User: A phenylalanine on a strand, beside a helix, marks this site on a plasmid stabilization protein from Actinomycetes. How does a nanobody meet it?

Target: MSGRYEVVFRPAAARQIKALDKPTQIKVKDATEALRDDPRPPGCVKMAVGKDLYRVRIGDYRILYIIEDSVLVVTVVKVGNRRDVYRP

Starting nanobody: EVQLVESGGGLVQPGGSLRLSCVGSGRIFSSYSNGWYRQAPGQEPEFLARITSGGTTRYADSVKGRFTISRDLAKSTVYLQMDYLKPEDTAVYYCNANSRSKFISAWGQGTQVTVSS

Predicted structure:
């Protein structure tokens, strides 16, 4: 019996979301809610760098997140424009 | 909005115990899930434990059997009991509160735990 994932936002991701315009915040909210039911939706990409790091696209924006299946947690690490989200 | 304050950190010898507290203010805690994380210098934050709004607990393998998460809803407080502490447990410990009615988690400012002889 599978459980639903908990989605948690790191402080940096929360700040990045708050900096987005309201329509984009809504899209990001909807995308992160969907990860609760399916943390690997169609179009997600596992990143080559980092342990268990994934991304999904929302227009020009990216959501970077970690999946921890053993504890049913998805941690949103970064949200940003595609040009900025991969910068350290 | 909920605000969180961690306390109970400090210096302890290897093999010792500490109990961390995380007190929430503003909102009723019963609708939140709570978690504990830690971060050592130069490392990524590490998930340790979670308690759901319904009371189900889960633990990272690195702390299972040594750490226990619990909470007292009447006091809006979540606890982390840490036993058999090791030098590698040295880190800043953070609590969080997560609610489905909001897409952003609340985090405390952290409390330092140092395990050294």
């Amino acid at each position: 019996m599978s459980g639903r994932y908990e989605v948690v936002f790191r402080p940096a991701a929360a700040r990045q979301i708050k900096a987005l315009d309201k329509p984009t915040q809504i899209k990001v909210k909807d995308a992160t809610e969907a990860l609760r039911d399916d943390p690997r939706p169609p179009g997600c990409v596992k990143m080559a760098v980092g342990k268990d790091l994934y991304r999904v696209r929302i227009g020009d924006y990216r959501i970077l997140y970690i999946i921890e299946d053993s504890v049913l947690v998805v941690t949103v690490v970064k949200v940003g424009n595609r040009r900025d989200v991969y910068r350290p | 909005e909920v605000q969180l304050v961690e306390s109970g950190g400090g210096l302890v010898q290897p093999g010792g115990s500490l109990r961390l507290s995380c007190v929430g203010s503003g909102r009723i805690f019963s609708s939140y899930s709570n978690g504990w994380y830690r971060q050592a210098p130069g490392q990524e934050p590490e998930f340790l434990a979670r308690i759901t709004s319904g009371g189900t607990t889960r633990y990272a393998d690195s702390v299972k059997g040594r750490f226990t998460i619990s909470r007292d809803l009447a006091k809006s407080t979540v606890y982390l009991q840490m036993d058999y502490l090791k030098p590698e447990d040295t880190a800043v410990y953070y609590c969080n509160a997560n609610s489905r009615s909001k897409f952003i988690s609340a985090w405390g400012q952290g409390t330092q735990v140092t395990v050294s002889s």

Reply: Binder F103 and W107 rest against that residue, target F9, while I104 touches the helix. Numbering is sequential along each chain, and swaps are always in the binder. All structures and outcomes here are computed, with no binding measured.

User: In CDR3, F103 touches target F9, I17 and K29, and I104 touches A14 and K18. Any predicted penalty from F to V at position 103 and I to G at 104?

Reply: None, and no bonus either, so the start remains the running best. Valine keeps those contacts while glycine only grazes the target, suggesting isoleucine adds little.

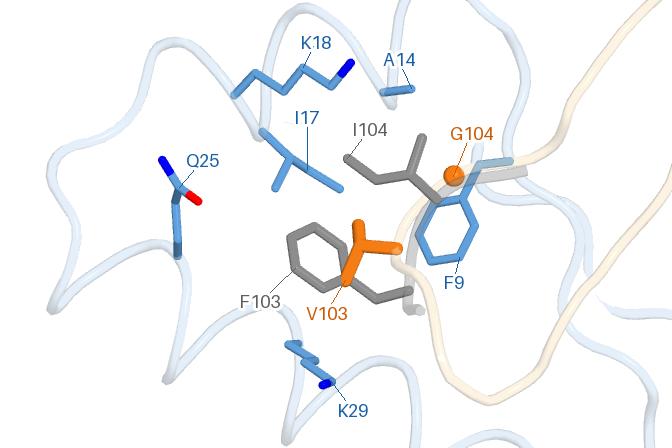
Swaps at 103 and 104 near target F9 and A14, with old side chains gray, new ones orange and target residues blue. Here and below, any dashes link polar atoms that lie close in one sampled model; only those that persist from model to model count as bonds in the text.

User: S33 hydrogen-bonds to target E6, R58 touches V71 and L72, and R100 pairs with E33. Is S to Q at position 33, R to K at 58 and R to N at 100 predicted to be less sticky?

Reply: Yes, less sticky, with no reliable pose. Losing the salt bridge may contribute.

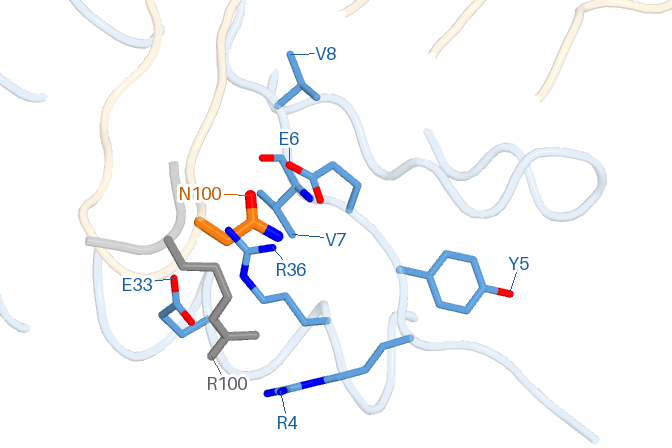
R to N at 100 near target E33 and R36, overlaid on the earlier pose.

User: N96 grazes target V8, N98 hydrogen-bonds to E6 and V7, and F103 meets F9. Does N to I at position 96, N to K at 98 and F to N at 103 model better or worse?

Reply: Far worse, with no dependable pose. Polar asparagine probably suits the greasy surface around F9 poorly.

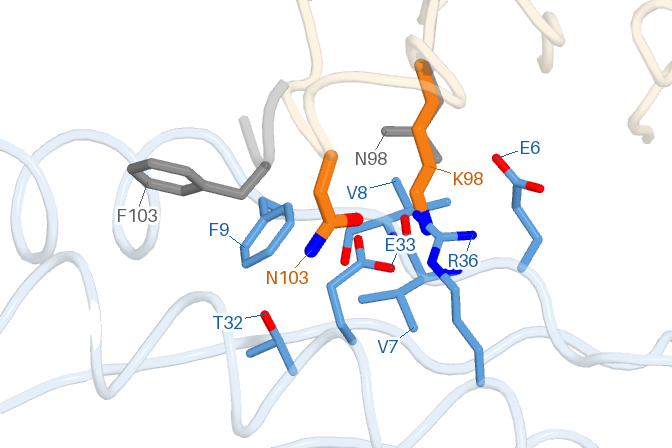
Swaps at 98 and 103 near target E6 and F9, overlaid on the earlier pose.

User: N34 has no steady contact, and I104 touches target A14 and K18. Is N to L at position 34 with I to F at 104 predicted to be better?

Reply: Yes, and it becomes the running best. F104 spans target F9, A14, I17, K18 and K29. The broad ring likely fills this patch more fully, though L34, still without contacts, could help indirectly.

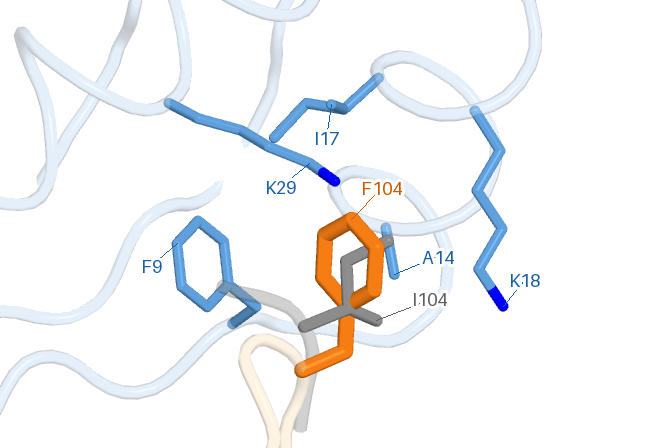
I to F at 104 among target F9, A14 and I17.

User: T52 lacks steady contacts, Y59 grazes target V71, and N98 bonds to V7's backbone. Any predicted penalty from T to S at position 52, Y to H at 59 and N to Y at 98?

Reply: Yes, a large one, and no trustworthy pose emerges. Tyrosine may be too bulky beside the strand.

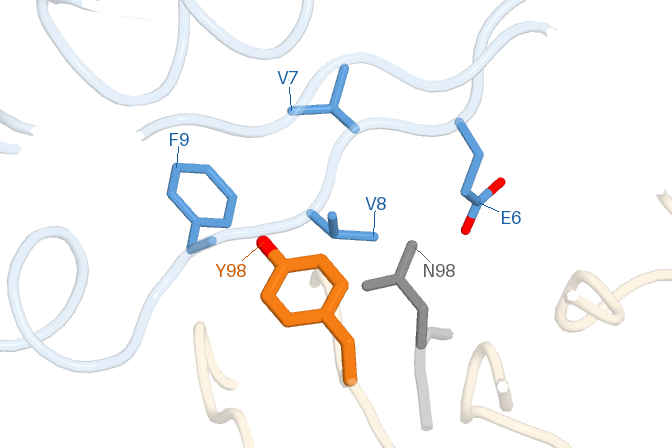
N to Y at 98 beside target V7.

User: F103 touches target F9, K29 and E33, and F104 covers the helix patch. Is F to L at position 103 with F to I at 104 predicted to be less sticky?

Reply: Yes. L103 keeps only K29, and I104 holds nothing steadily. The smaller side chains seem to lack the reach.

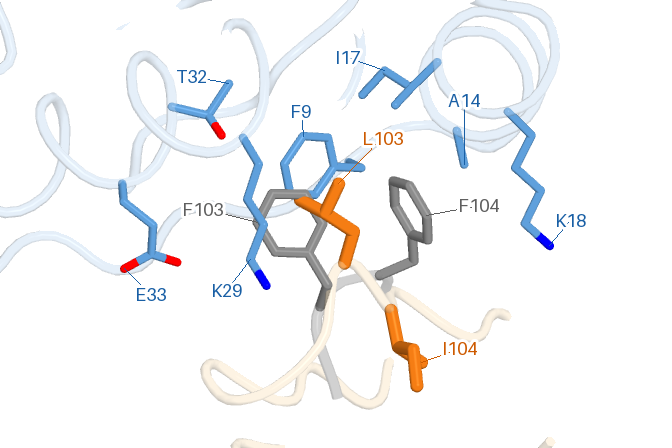
Swaps at 103 and 104 near target F9 and K29.

User: In CDR2, S53 and T56 have no steady contacts. Does S to P at position 53 with T to I at 56 model better or worse?

Reply: Better, giving a new running best. Neither gains contacts, but binder Y37 and F47 form hydrogen bonds to target R10 and E68, while other bonds disappear. Proline might stiffen the loop; the contacts leave the cause unclear.

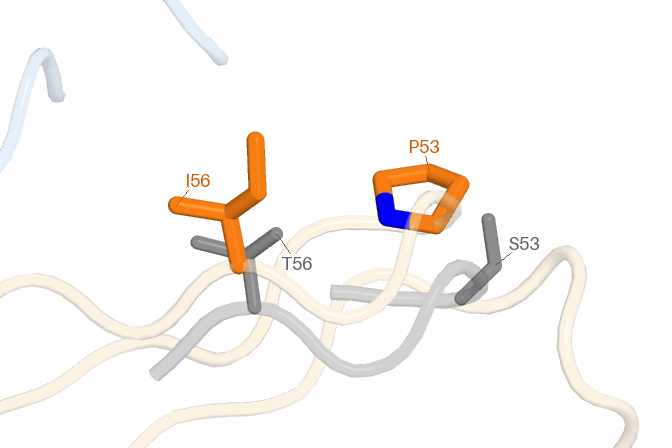
Swaps at 53 and 56, with no target residue nearby.

User: R50 touches target E6 and bonds to V71's backbone, and S105 bonds to F9's. Is R to V at position 50 with S to D at 105 predicted to be better?

Reply: No, far worse, with no reliable pose. Valine cannot replace arginine's long hydrogen-bond donor, and aspartate may bring charge too close to the strand.

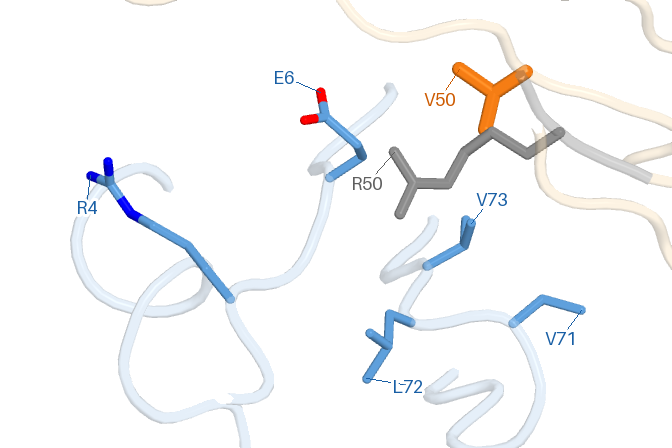
R to V at 50 near target E6 and V71.

User: N96 grazes target V8, and F104 touches F9, A14, I17 and K18. Any predicted penalty from N to T at position 96 and F to L at 104?

Reply: Yes. T96 holds no steady contact and L104 keeps only A14 and K18, so thinner packing is a plausible cause.

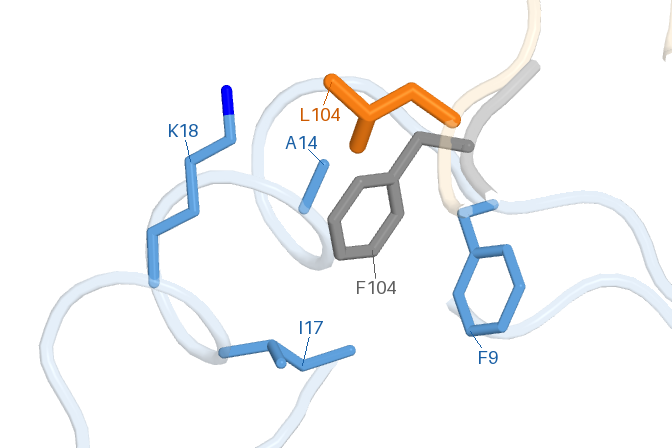
F to L at 104 near target A14 and K18.

User: F29 and T57 lack steady contacts, and Y59 grazes target S70 and V71. Is F to L at position 29, T to I at 57 and Y to H at 59 predicted to be less sticky?

Reply: No, stickier, and this candidate becomes the running best. Their contacts are unchanged and don't explain the gain.

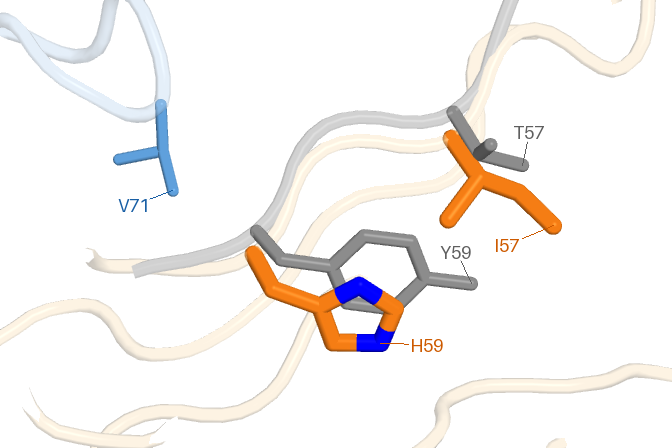
Swaps at 57 and 59 near target V71.

User: F103 and F104 both touch target F9, and S105 bonds to its backbone. Does F to E at position 103, F to Y at 104 and S to I at 105 model better or worse?

Reply: Far worse, with no dependable pose. Glutamate may be repelled by target E33, though any of the three could be responsible.

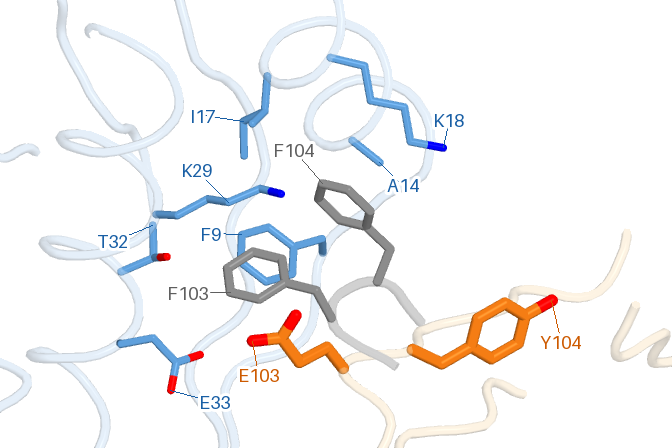
Swaps at 103 and 104 near target F9 and E33, overlaid on the earlier pose.

User: R50 pairs with target E6, and both CDR3 rings meet F9. Is R to F at position 50, F to W at 103 and F to G at 104 predicted to be better?

Reply: No, far worse. F50 touches E6 and V73 but forms no polar bonds, W103 reaches F9, I17 and K29, and G104 only brushes F9. Tryptophan apparently cannot offset these losses.

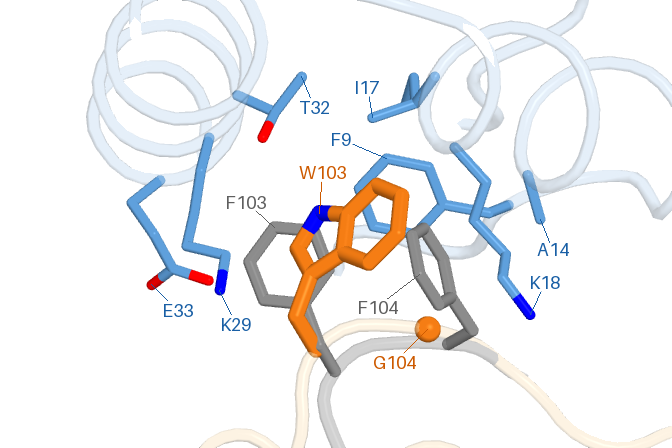
Swaps at 103 and 104 near target F9 and I17.

User: S33 bonds to target E6, F103 touches F9, K29 and E33, and S105 bonds to F9. Any predicted penalty from S to G at position 33, F to T at 103 and S to D at 105?

Reply: Yes, a large one, and the pose is uncertain. Aspartate at 105 is again a suspect, alongside the lost ring.

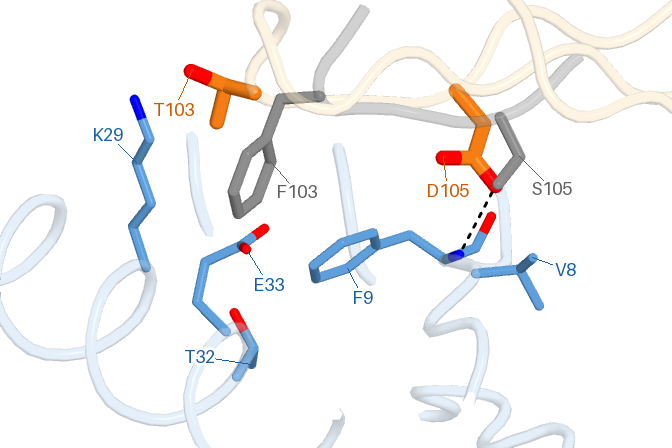
Swaps at 103 and 105 near target F9, overlaid on no-longer-shown binder surroundings is not implied.

User: R58 touches target V71 and L72, and both CDR3 rings meet F9 and K29. Is R to F at position 58, F to W at 103 and F to M at 104 predicted to be less sticky?

Reply: Yes, much less. F58 keeps its neighbors, W103 adds I17, V28 and a hydrogen bond to T32, and M104 loses K18 and K29. Extra contacts evidently need not mean a better fit.

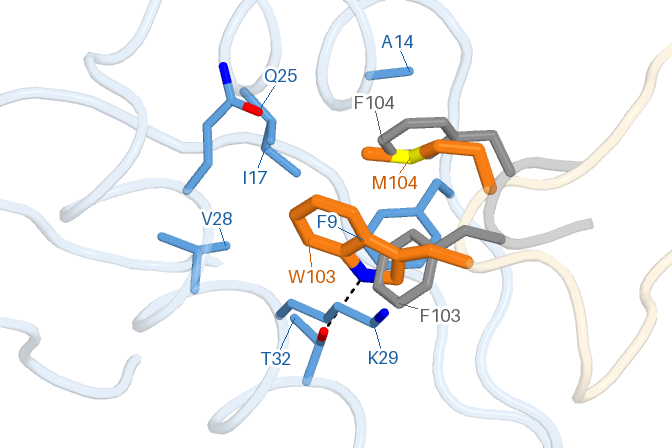
Swaps at 103 and 104 near target F9 and T32.

User: H59 grazes target S70 and V71, and S105 bonds to F9. Does H to L at position 59 with S to F at 105 model better or worse?

Reply: Far worse, with no trustworthy pose. A ring at 105 probably crowds the strand.

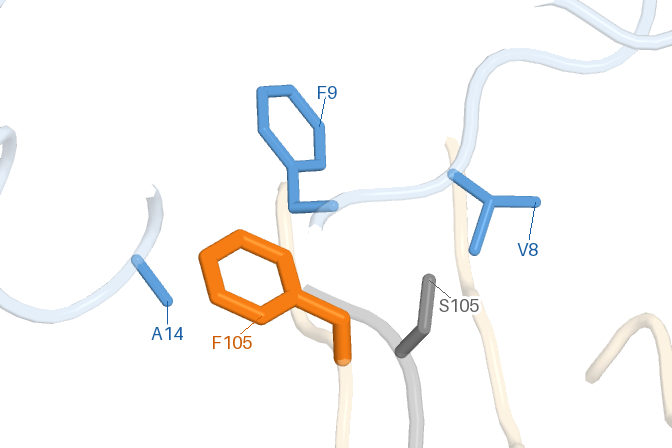
S to F at 105 beside target V8 and F9.

User: S33 bonds to target E6, R58 touches V71 and L72, and S105 bonds to F9. Is S to T at position 33, R to V at 58 and S to G at 105 predicted to be better?

Reply: Yes, and it becomes the running best. Both hydrogen bonds go and V58 keeps only V71, while binder Y37, E44 and P45 gain packing on target V8, I66 and R10. Glycine may let the binder settle closer, but no swap is isolated.

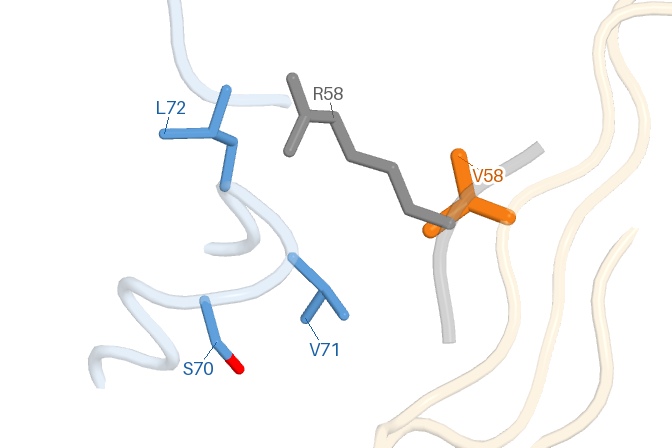
R to V at 58 beside target V71.

User: H59 grazes target V71, F103 touches F9, K29 and E33, and F104 covers the helix patch. Any predicted penalty from H to L at position 59, F to D at 103 and F to L at 104?

Reply: Yes, and the pose shifts. L59 and L104 preserve their contacts while D103 loses all of its own, making aspartate the likeliest cause.

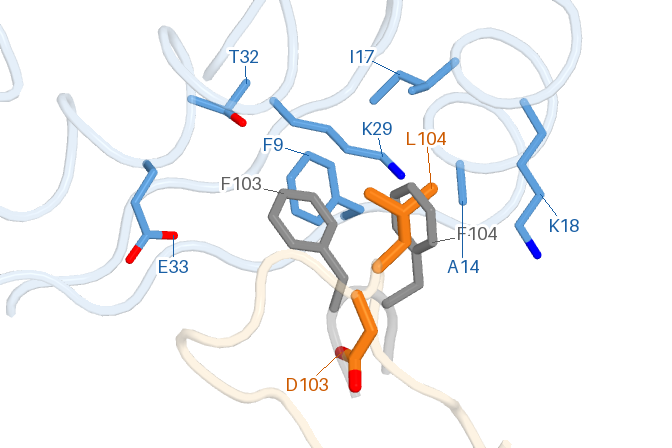
Swaps at 103 and 104 near target F9 and E33.

User: Which design comes out best, and what does this target want?

Reply: The candidate that adds T33, V58 and G105 is predicted to bind far better than the start, with a confident interface: EVQLVESGGGLVQPGGSLRLSCVGSGRILSSYTLGWYRQAPGQEPEFLARITPGGIIVHADSVKGRFTISRDLAKSTVYLQMDYLKPEDTAVYYCNANSRSKFFGAWGQGTQVTVSS

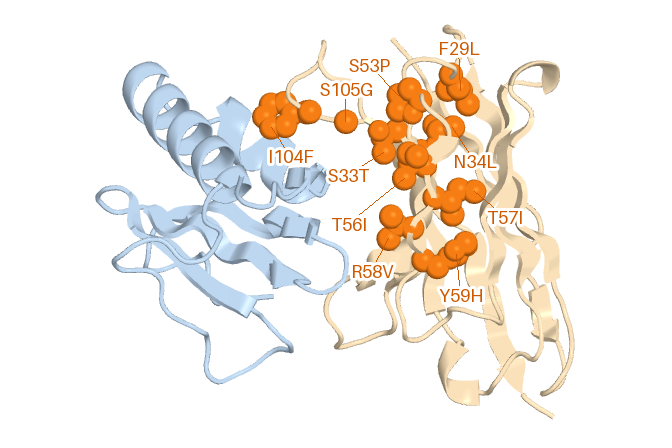
The final complex, with the target pale blue, the binder pale orange and changed side chains as orange spheres.

The predictions favor phenylalanines at binder 103 and 104, covering target F9 and the neighboring helical residues, with W107 packing along V8 to P11 and bonding to F9's backbone. Binder Y37, E44, P45 and F47 extend the interface across the target's strands, while R50 bonds to V71's backbone and V58 rests against V71.

They favor a tiny residue at 105 and keeping R50 and N98. They disfavor polar or acidic side chains at 103, giving up F104, and bulk or charge at 105. Since swaps come in groups, each preference is an inference, and some gains arise without any new contact at the swapped positions.